Mutating a minibinder against a family I36 peptidase inhibitor

The target was a family I36 peptidase inhibitor from Streptomycetaceae: MGEWMSARKKALVGLASAALVVGFTGTASAGSYNGKCESAGGGEVCIYRLANYGGGLYDTLYSKTTYSGSTYYGTSTAIDNTMSSVKNMDPDTLVYFYQYSGYTGALTGIPPGEQINQVPNDNTASSHCFGSNSACPN

The starting minibinder was: QKKYYPYLYYKFNGFEYDISNIENYSLFGLRILAKKLGLSKRFDPDKIKDKEELFNKIVEEYEKLEKEKQ

Predicted structure:
């Protein structure tokens, strides 16, 4: 059940994001952007400002085509070009990070269930997608 | 004692995969990593049941592959 929800939800976000851009805030989903790095709902990617999972958290179940305008939960600190560590709580799907919005400028692939205490290209990422999302060029 | 390889960043299809710290990986994650690095033609990652053995095999086979490229 969770594996099916993870794959469909992440692919749906890729397609539904295009539909939801028309004035929608997206569906409320358990765990996304609540300041908790969670494995429920198919597993979040958890993006941290500092190395060793510190300095602020952006948690989401979904691919994100641009980091511009987004902040770490509960802060005014931008996530764009500031990520230094990451946890991929999805047990089935890699998460791919990119230097530019729109999933361009390949940086780092994070295997399912893995965490990296210092990404090789810290302070660089501007988008990410789950590999199950058909929009993800991986 | 040989589980850590500072600055071990393997590349495949434009992506870097940081394998500097085996403790950042599960056995399942290492099997996925081996497949994403294109090592499935060289050995079967799913046949190795020990995490350290799989990690060492990944390093060994990736380094051989890099040497073959000159």
């Amino acid at each position: 059940m969770g594996e099916w929800m993870s794959a469909r939800k992440k692919a749906l976000v890729g397609l539904a994001s295009a539909a939801l851009v028309v004035g929608f805030t997206g569906t409320a989903s358990a765990g996304s952007y609540n300041g908790k790095c969670e494995s429920a709902g198919g597993g979040e990617v958890c993006i941290y400002r500092l190395a060793n999972y510190g300095g602020g958290l952006y948690d989401t179940l979904y691919s994100k085509t641009t980091y511009s305008g987004s902040t770490y939960y509960g802060t005014s600190t931008a996530i764009d070009n500031t990520m230094s560590s990451v946890k991929n709580m999805d047990p089935d799907t890699l998460v791919y990070f990119y230097q530019y919005s729109g999933y361009t400028g390949a940086l780092t692939g994070i295997p399912p269930g893995e965490q990296i205490n210092q990404v090789p290209n810290d302070n660089t990422a501007s988008s990410h997608c789950f590999g199950s999302n058909s929009a993800c060029p991986n | 004692q040989k589980k850590y390889y500072p600055y071990l960043y393997y590349k495949f299809n434009g992506f870097e995969y940081d394998i500097s710290n085996i403790e950042n990986y599960s056995l399942f994650g290492l099997r996925i990593l081996a497949k994403k690095l294109g090592l499935s033609k060289r050995f079967d990652p799913d046949k190795i049941k020990d995490k350290e053995e799989l990690f060492n095999k990944i390093v060994e086979e990736y380094e051989k592959l890099e040497k073959e490229k000159q």

All structures and effects of mutations described here were predicted by computation, not measured.

Round 1 tried Y25H+G29R in the binder, a predicted step back from the starting design. Position 25 lay in a loop and position 29 in the first helix. Neither design could be placed reliably on the target, so no contacts explained the decline, and the pair was dropped.

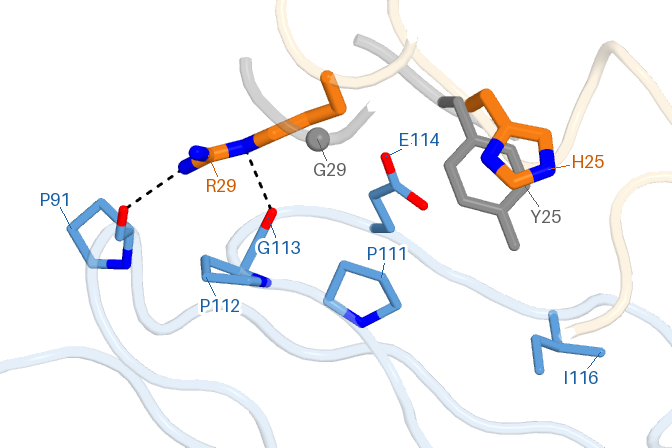
Y25H+G29R, with old side chains in gray, new ones in orange and target residues, including P91, P111 and E114, in blue. These views use one predicted model apiece and draw its polar contacts as dashes; the text counts only contacts that most of the models share.

With E16V+E23D+F28N+K36A in round 2, the binder was expected to bind more tightly. A defined complex emerged: V16, in the binder's second strand, formed backbone hydrogen bonds with target L107 and G109 and rested against target P120. In the helix, N28 hydrogen-bonded to the backbone of target P91 and A36 grazed target L94 and Y96, while loop residue D23 made no lasting contact. Valine favors strands and plausibly suited this nonpolar spot better than glutamate, though no mutation could be credited alone. All four were kept.

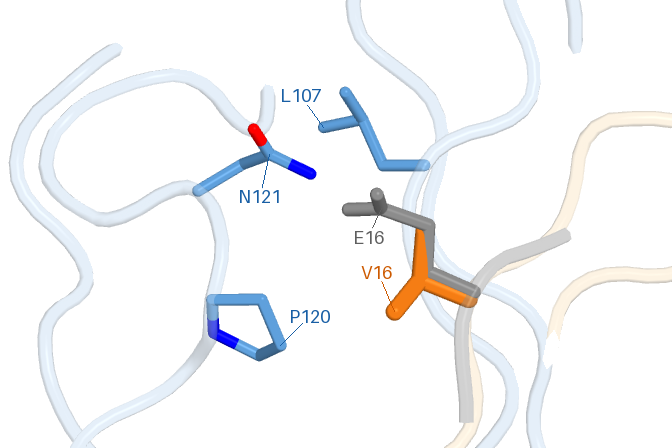
E16V beside target L107, P120 and N121.

In round 3, predicted binding by the Y17F+N28K variant fell far behind that of the best design so far. Strand residue Y17 had lain against target G109 and P111, and N28 had bonded to the target's P91 backbone. The variant no longer docked convincingly and was discarded. Either the missing hydroxyl or the longer, charged lysine could have been responsible.

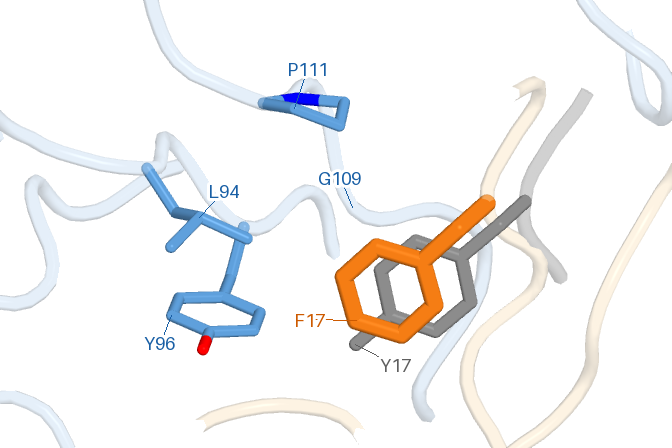
Y17F with target L94, Y96, G109 and P111.

The takeaway for F15L+V16I in round 4 was that predicted binding deteriorated sharply. Binder F15 had nestled among target Y96, Y98, A106, T108 and N138, next to the backbone pairing at V16. Both mutations preserved hydrophobicity, yet left no reliable complex, suggesting that side-chain shape mattered along this strand. Neither was kept.

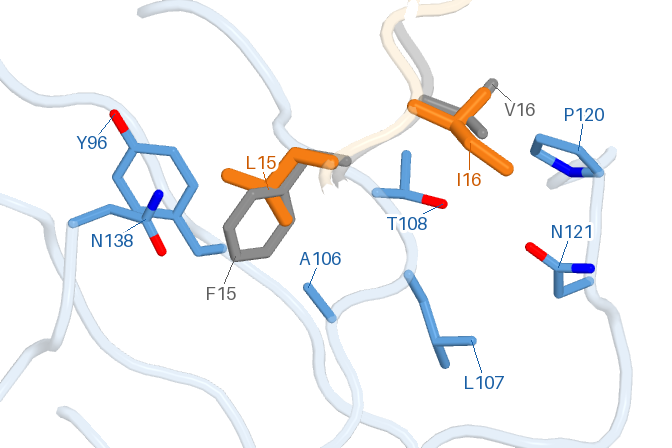
F15L+V16I with target Y96, A106, L107, T108 and P120.

On the prediction for round 5, D18Y+S26R would make binding stronger. Strand residue D18 had touched only target I116, whereas tyrosine also reached T108 and P120. In the loop, where S26 had found no regular partner, arginine met target P91 and formed a salt bridge with D92. Elsewhere, binder S20 gained hydrogen bonds to target E114, binder Y17 traded target P111 for Y96, and binder Y9 left target P120. Better nonpolar coverage, charge pairing or both may have helped, and the pair was carried forward.

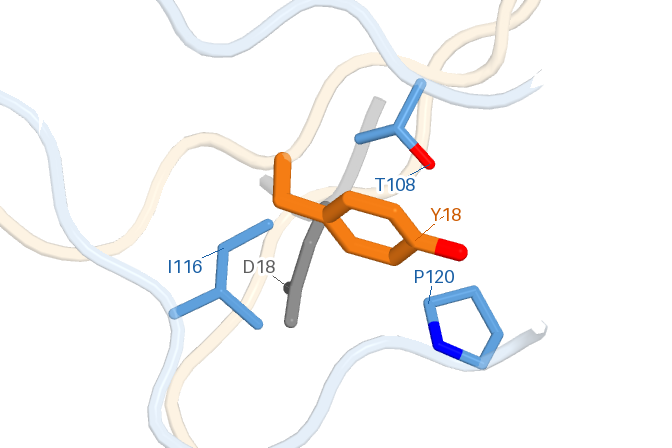
D18Y with target T108, I116 and P120.

Round 6 brought V16N+Y17G, a large predicted regression from the best design so far. V16 had paired with the target's strand, and Y17 had covered target L94, Y96 and G109. The variant had no dependable placement and was set aside. Asparagine and glycine offer less nonpolar surface and favor strands less, which may have undermined the pairing.

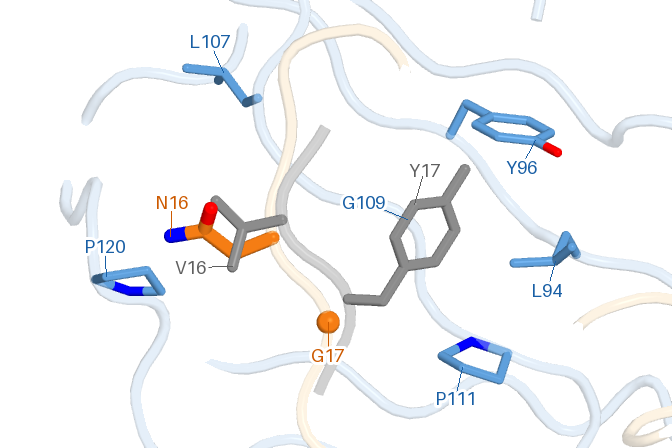
V16N+Y17G laid onto the earlier design's pose, near target L94, Y96, L107 and G109.

With A36M in round 7, the binder was expected to bind far less tightly. The small helix residue A36 had sat against target L94, and with methionine the binding arrangement became uncertain. This single mutation suggested that the helix had little room there for a long side chain, so alanine stayed.

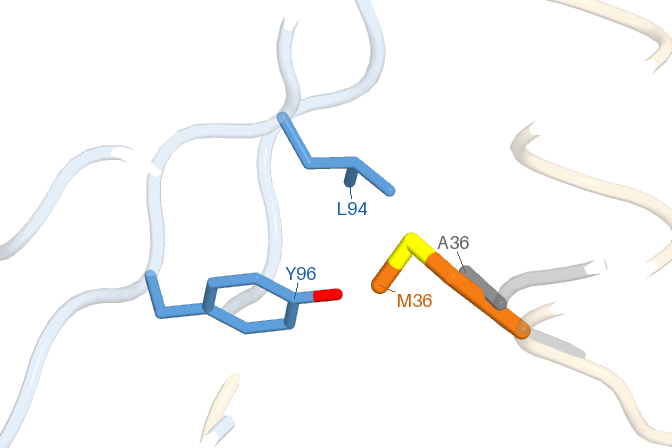
A36M laid onto the earlier design's pose, beside target L94 and Y96.

In round 8, modelled binding by S20E+N24Q trailed the best design so far by a wide margin. Loop residues S20 and N24 had both hydrogen-bonded to target E114. E20 kept the backbone bond but put a negative charge beside that glutamate, while Q24 only brushed target G113. Repulsion and lost hydrogen bonds were both plausible causes, and the pair was rejected.

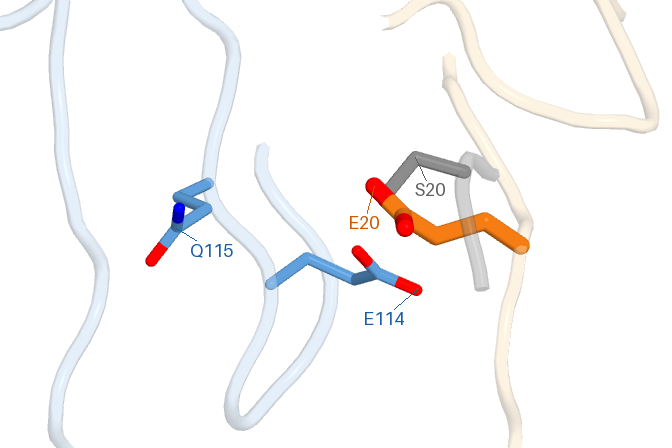
S20E with target E114 and Q115.

For Y18P in round 9, the takeaway was that predicted binding improved greatly. Tyrosine had contacted target T108, I116 and P120; proline kept T108 and I116 and exchanged P120 for I110. Binder Y9 returned to target P120, while binder N21 lost a backbone hydrogen bond to target E114. Proline often disrupts strands, but here its compact ring may have fitted the nonpolar patch while holding the backbone in a useful shape. P18 was adopted.

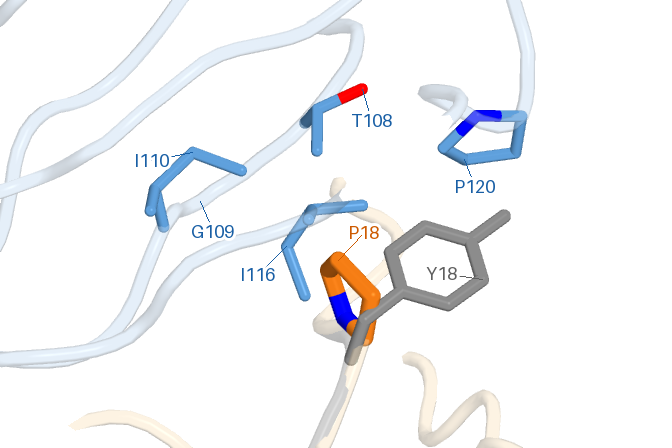
Y18P with target T108, I110, I116 and P120.

As predicted in round 10, Y7S+N13F would make binding much weaker. Loop residue Y7 had leaned on target I116 and hydrogen-bonded to the backbone and side chain of N117; serine held none of these contacts. Loop position 13 only skimmed target A106 before and after, and binder N28 lost a hydrogen bond to target D92. Detaching position 7 may have been costly, but a penalty from F13 could not be excluded. Both mutations were dropped.

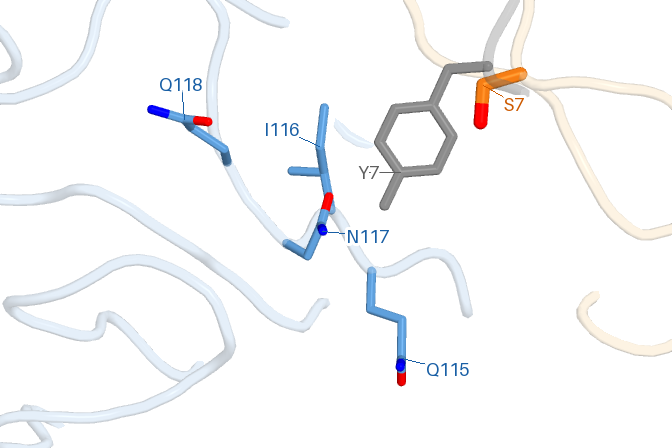
Y7S with target Q115, I116, N117 and Q118.

Round 11 tested S20F+Y25H, a large computed setback against the best design so far. F20 gave up serine's hydrogen bonds to target E114 and barely reached N117 and Q118. H25 still bonded to target E114 but lacked tyrosine's contact with P111. The binder shifted, gaining contacts with target P111, P120 and N117, while its Y7 slipped off target I116 and its Y17 off target Y96. The new contacts apparently did not compensate, and the variant was discarded.

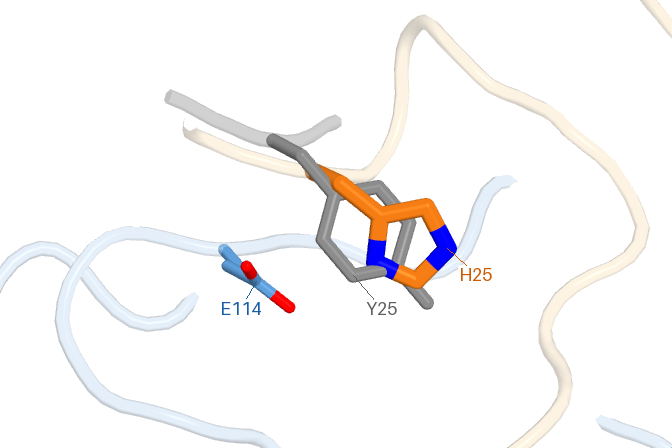
Y25H beside target E114, with the old binder laid onto the new pose.

With Y7K in round 12, the binder was expected to bind about as tightly as before. Lysine kept a hydrogen bond to target N117 but lost tyrosine's contacts with I116 and the N117 backbone, while binder S20 gained a bond to the backbone of target Q115. The aromatic ring therefore seemed dispensable, perhaps because lysine still reached the target. With no clear gain, Y7 stayed.

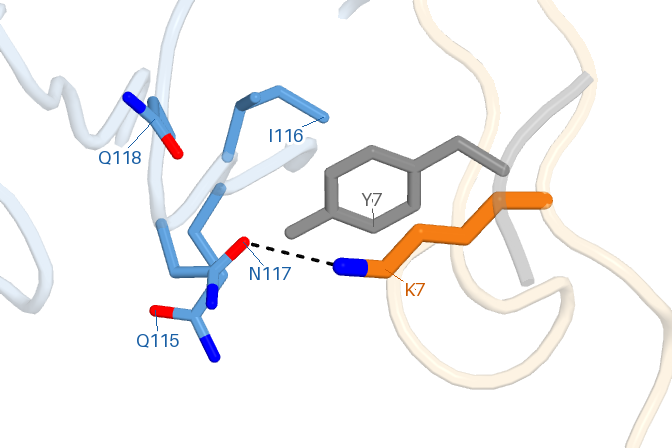
Y7K with target Q115, I116, N117 and Q118.

In round 13, predicted binding by G14M+F15T+I19N+S20R lagged far behind the best design so far. Binder G14 and I19 had made only glancing contacts, but F15 had spread across target Y96, Y98 and A106 through T108, and S20 had bonded to target E114. No trustworthy complex remained, and the set was rejected. Losing the aromatic ring or the serine was a likely cause, though the effects could not be separated.

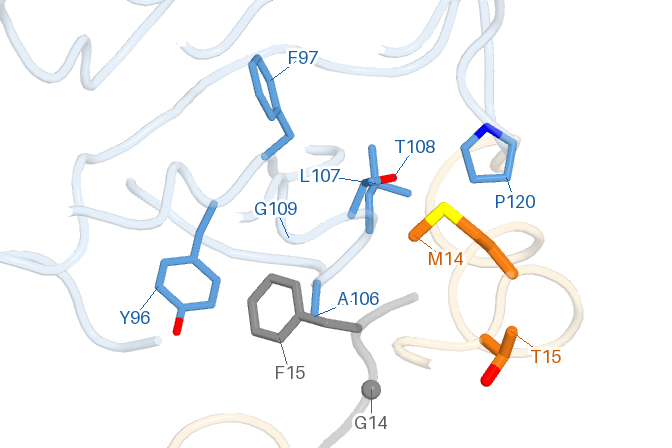
G14M+F15T laid onto the earlier design's pose, near target Y96, A106, L107 and T108.

The takeaway for V16T+P18S+R26S+A36V in round 14 was a steep fall in predicted binding. V16 had contacted target P120, P18 the patch around target I110, R26 target P91, and A36 target L94. The variant could not be positioned with confidence and was dropped. A more polar strand, a shorter side chain at 26 or crowding at 36 could each have contributed.

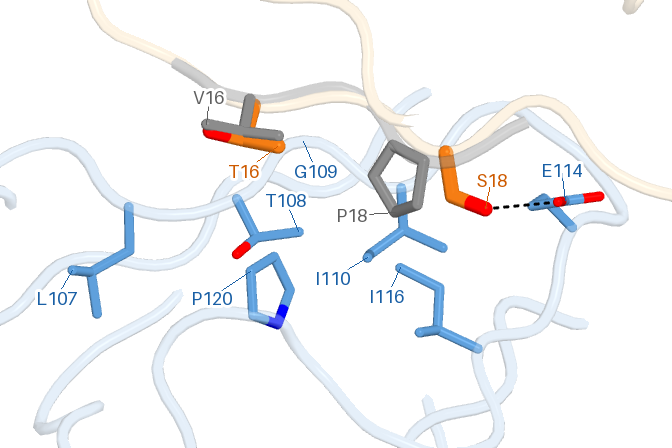
V16T+P18S with target L107, T108, I110, I116 and P120.

On the prediction for round 15, P18Q+S20Q would weaken binding greatly. Of proline's target partners T108, I110 and I116, Q18 retained only I116. Q20 lost serine's bonds to target E114 and merely grazed I116, and binder Y7 and Y17 also shed contacts. Long, flexible glutamines seemed poor substitutes for the compact residues, which were retained.

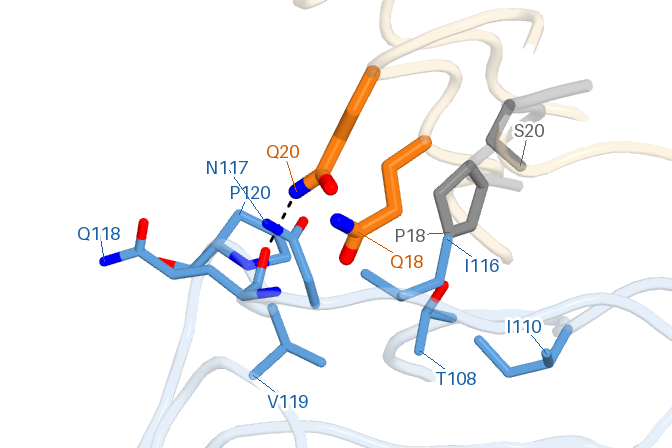
P18Q+S20Q with target T108, I110, I116 and N117.

Round 16 introduced G14Y+N28K, a large predicted regression. Loop position 14 still only brushed target A106 and L107, while K28 replaced asparagine's hydrogen bond to target D92 with packing and a salt bridge. These contacts did not explain the decline. The loop may have needed glycine's backbone freedom, but N28K was never tested alone. Neither mutation was kept.

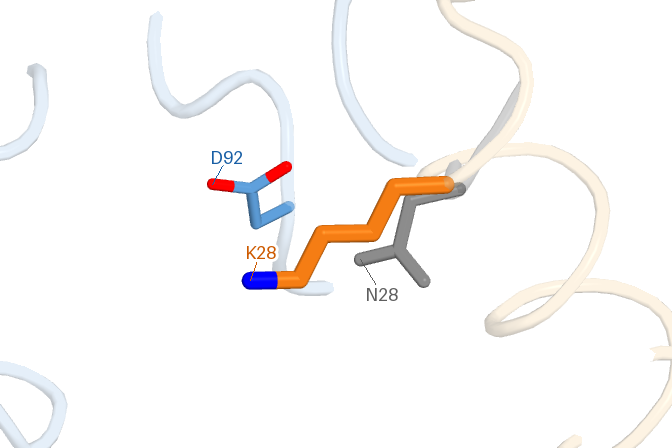
N28K beside target D92.

With V16S in round 17, the binder was expected to bind less tightly. Serine preserved the backbone hydrogen bonds to target L107 and G109 but lost valine's contact with target P120. This suggested that valine contributed beyond backbone pairing, through nonpolar packing or its preference for strands, and V16 stayed.

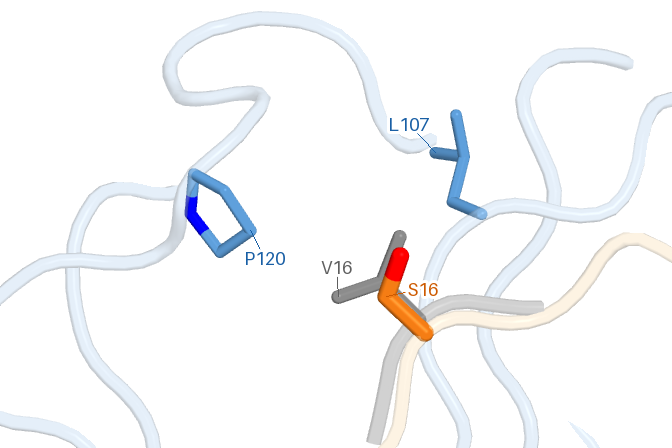
V16S with target L107 and P120.

The best design overall came from round 9 and carried E16V+D18P+E23D+S26R+F28N+K36A. It had a confidently modelled interface and was predicted to bind far better than the start.

Its sequence was: QKKYYPYLYYKFNGFVYPISNIDNYRLNGLRILAKALGLSKRFDPDKIKDKEELFNKIVEEYEKLEKEKQ

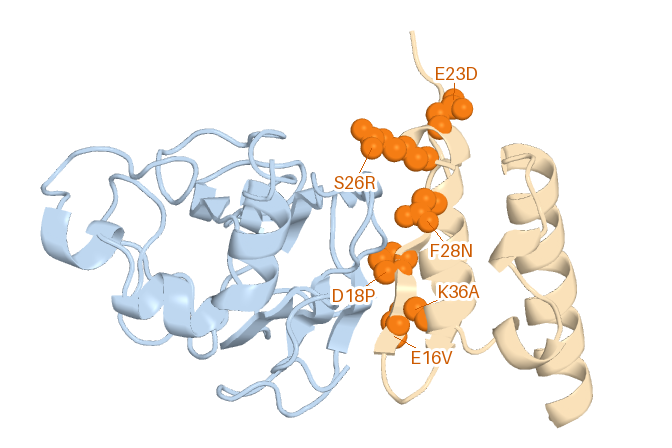
The final complex, with the target in pale blue, the binder in pale orange and side chains that differ from the start as orange spheres.

The predictions favored a binder strand paired with target L107 and G109 and lined with well-fitting, largely nonpolar side chains: aromatic F15 and Y17 around target Y96, V16 against target P120, and compact P18 against target T108, I110 and I116. Single mutations supported valine at 16, proline at 18 and a small alanine at 36, facing target L94. Evidence from combined mutations was less direct, but favored hydrogen-bond donors S20, N24 and Y25 around target E114, and R26 and N28 near target P91 and D92. Binder position 7 accepted either tyrosine or lysine, both of which reached target N117.

The predictions argued against polar replacements in the binder strand at 15 through 18 and against bulk at 36. Larger or acidic residues at 20 and replacements of binder G14 also fared poorly, although these were only seen alongside other mutations.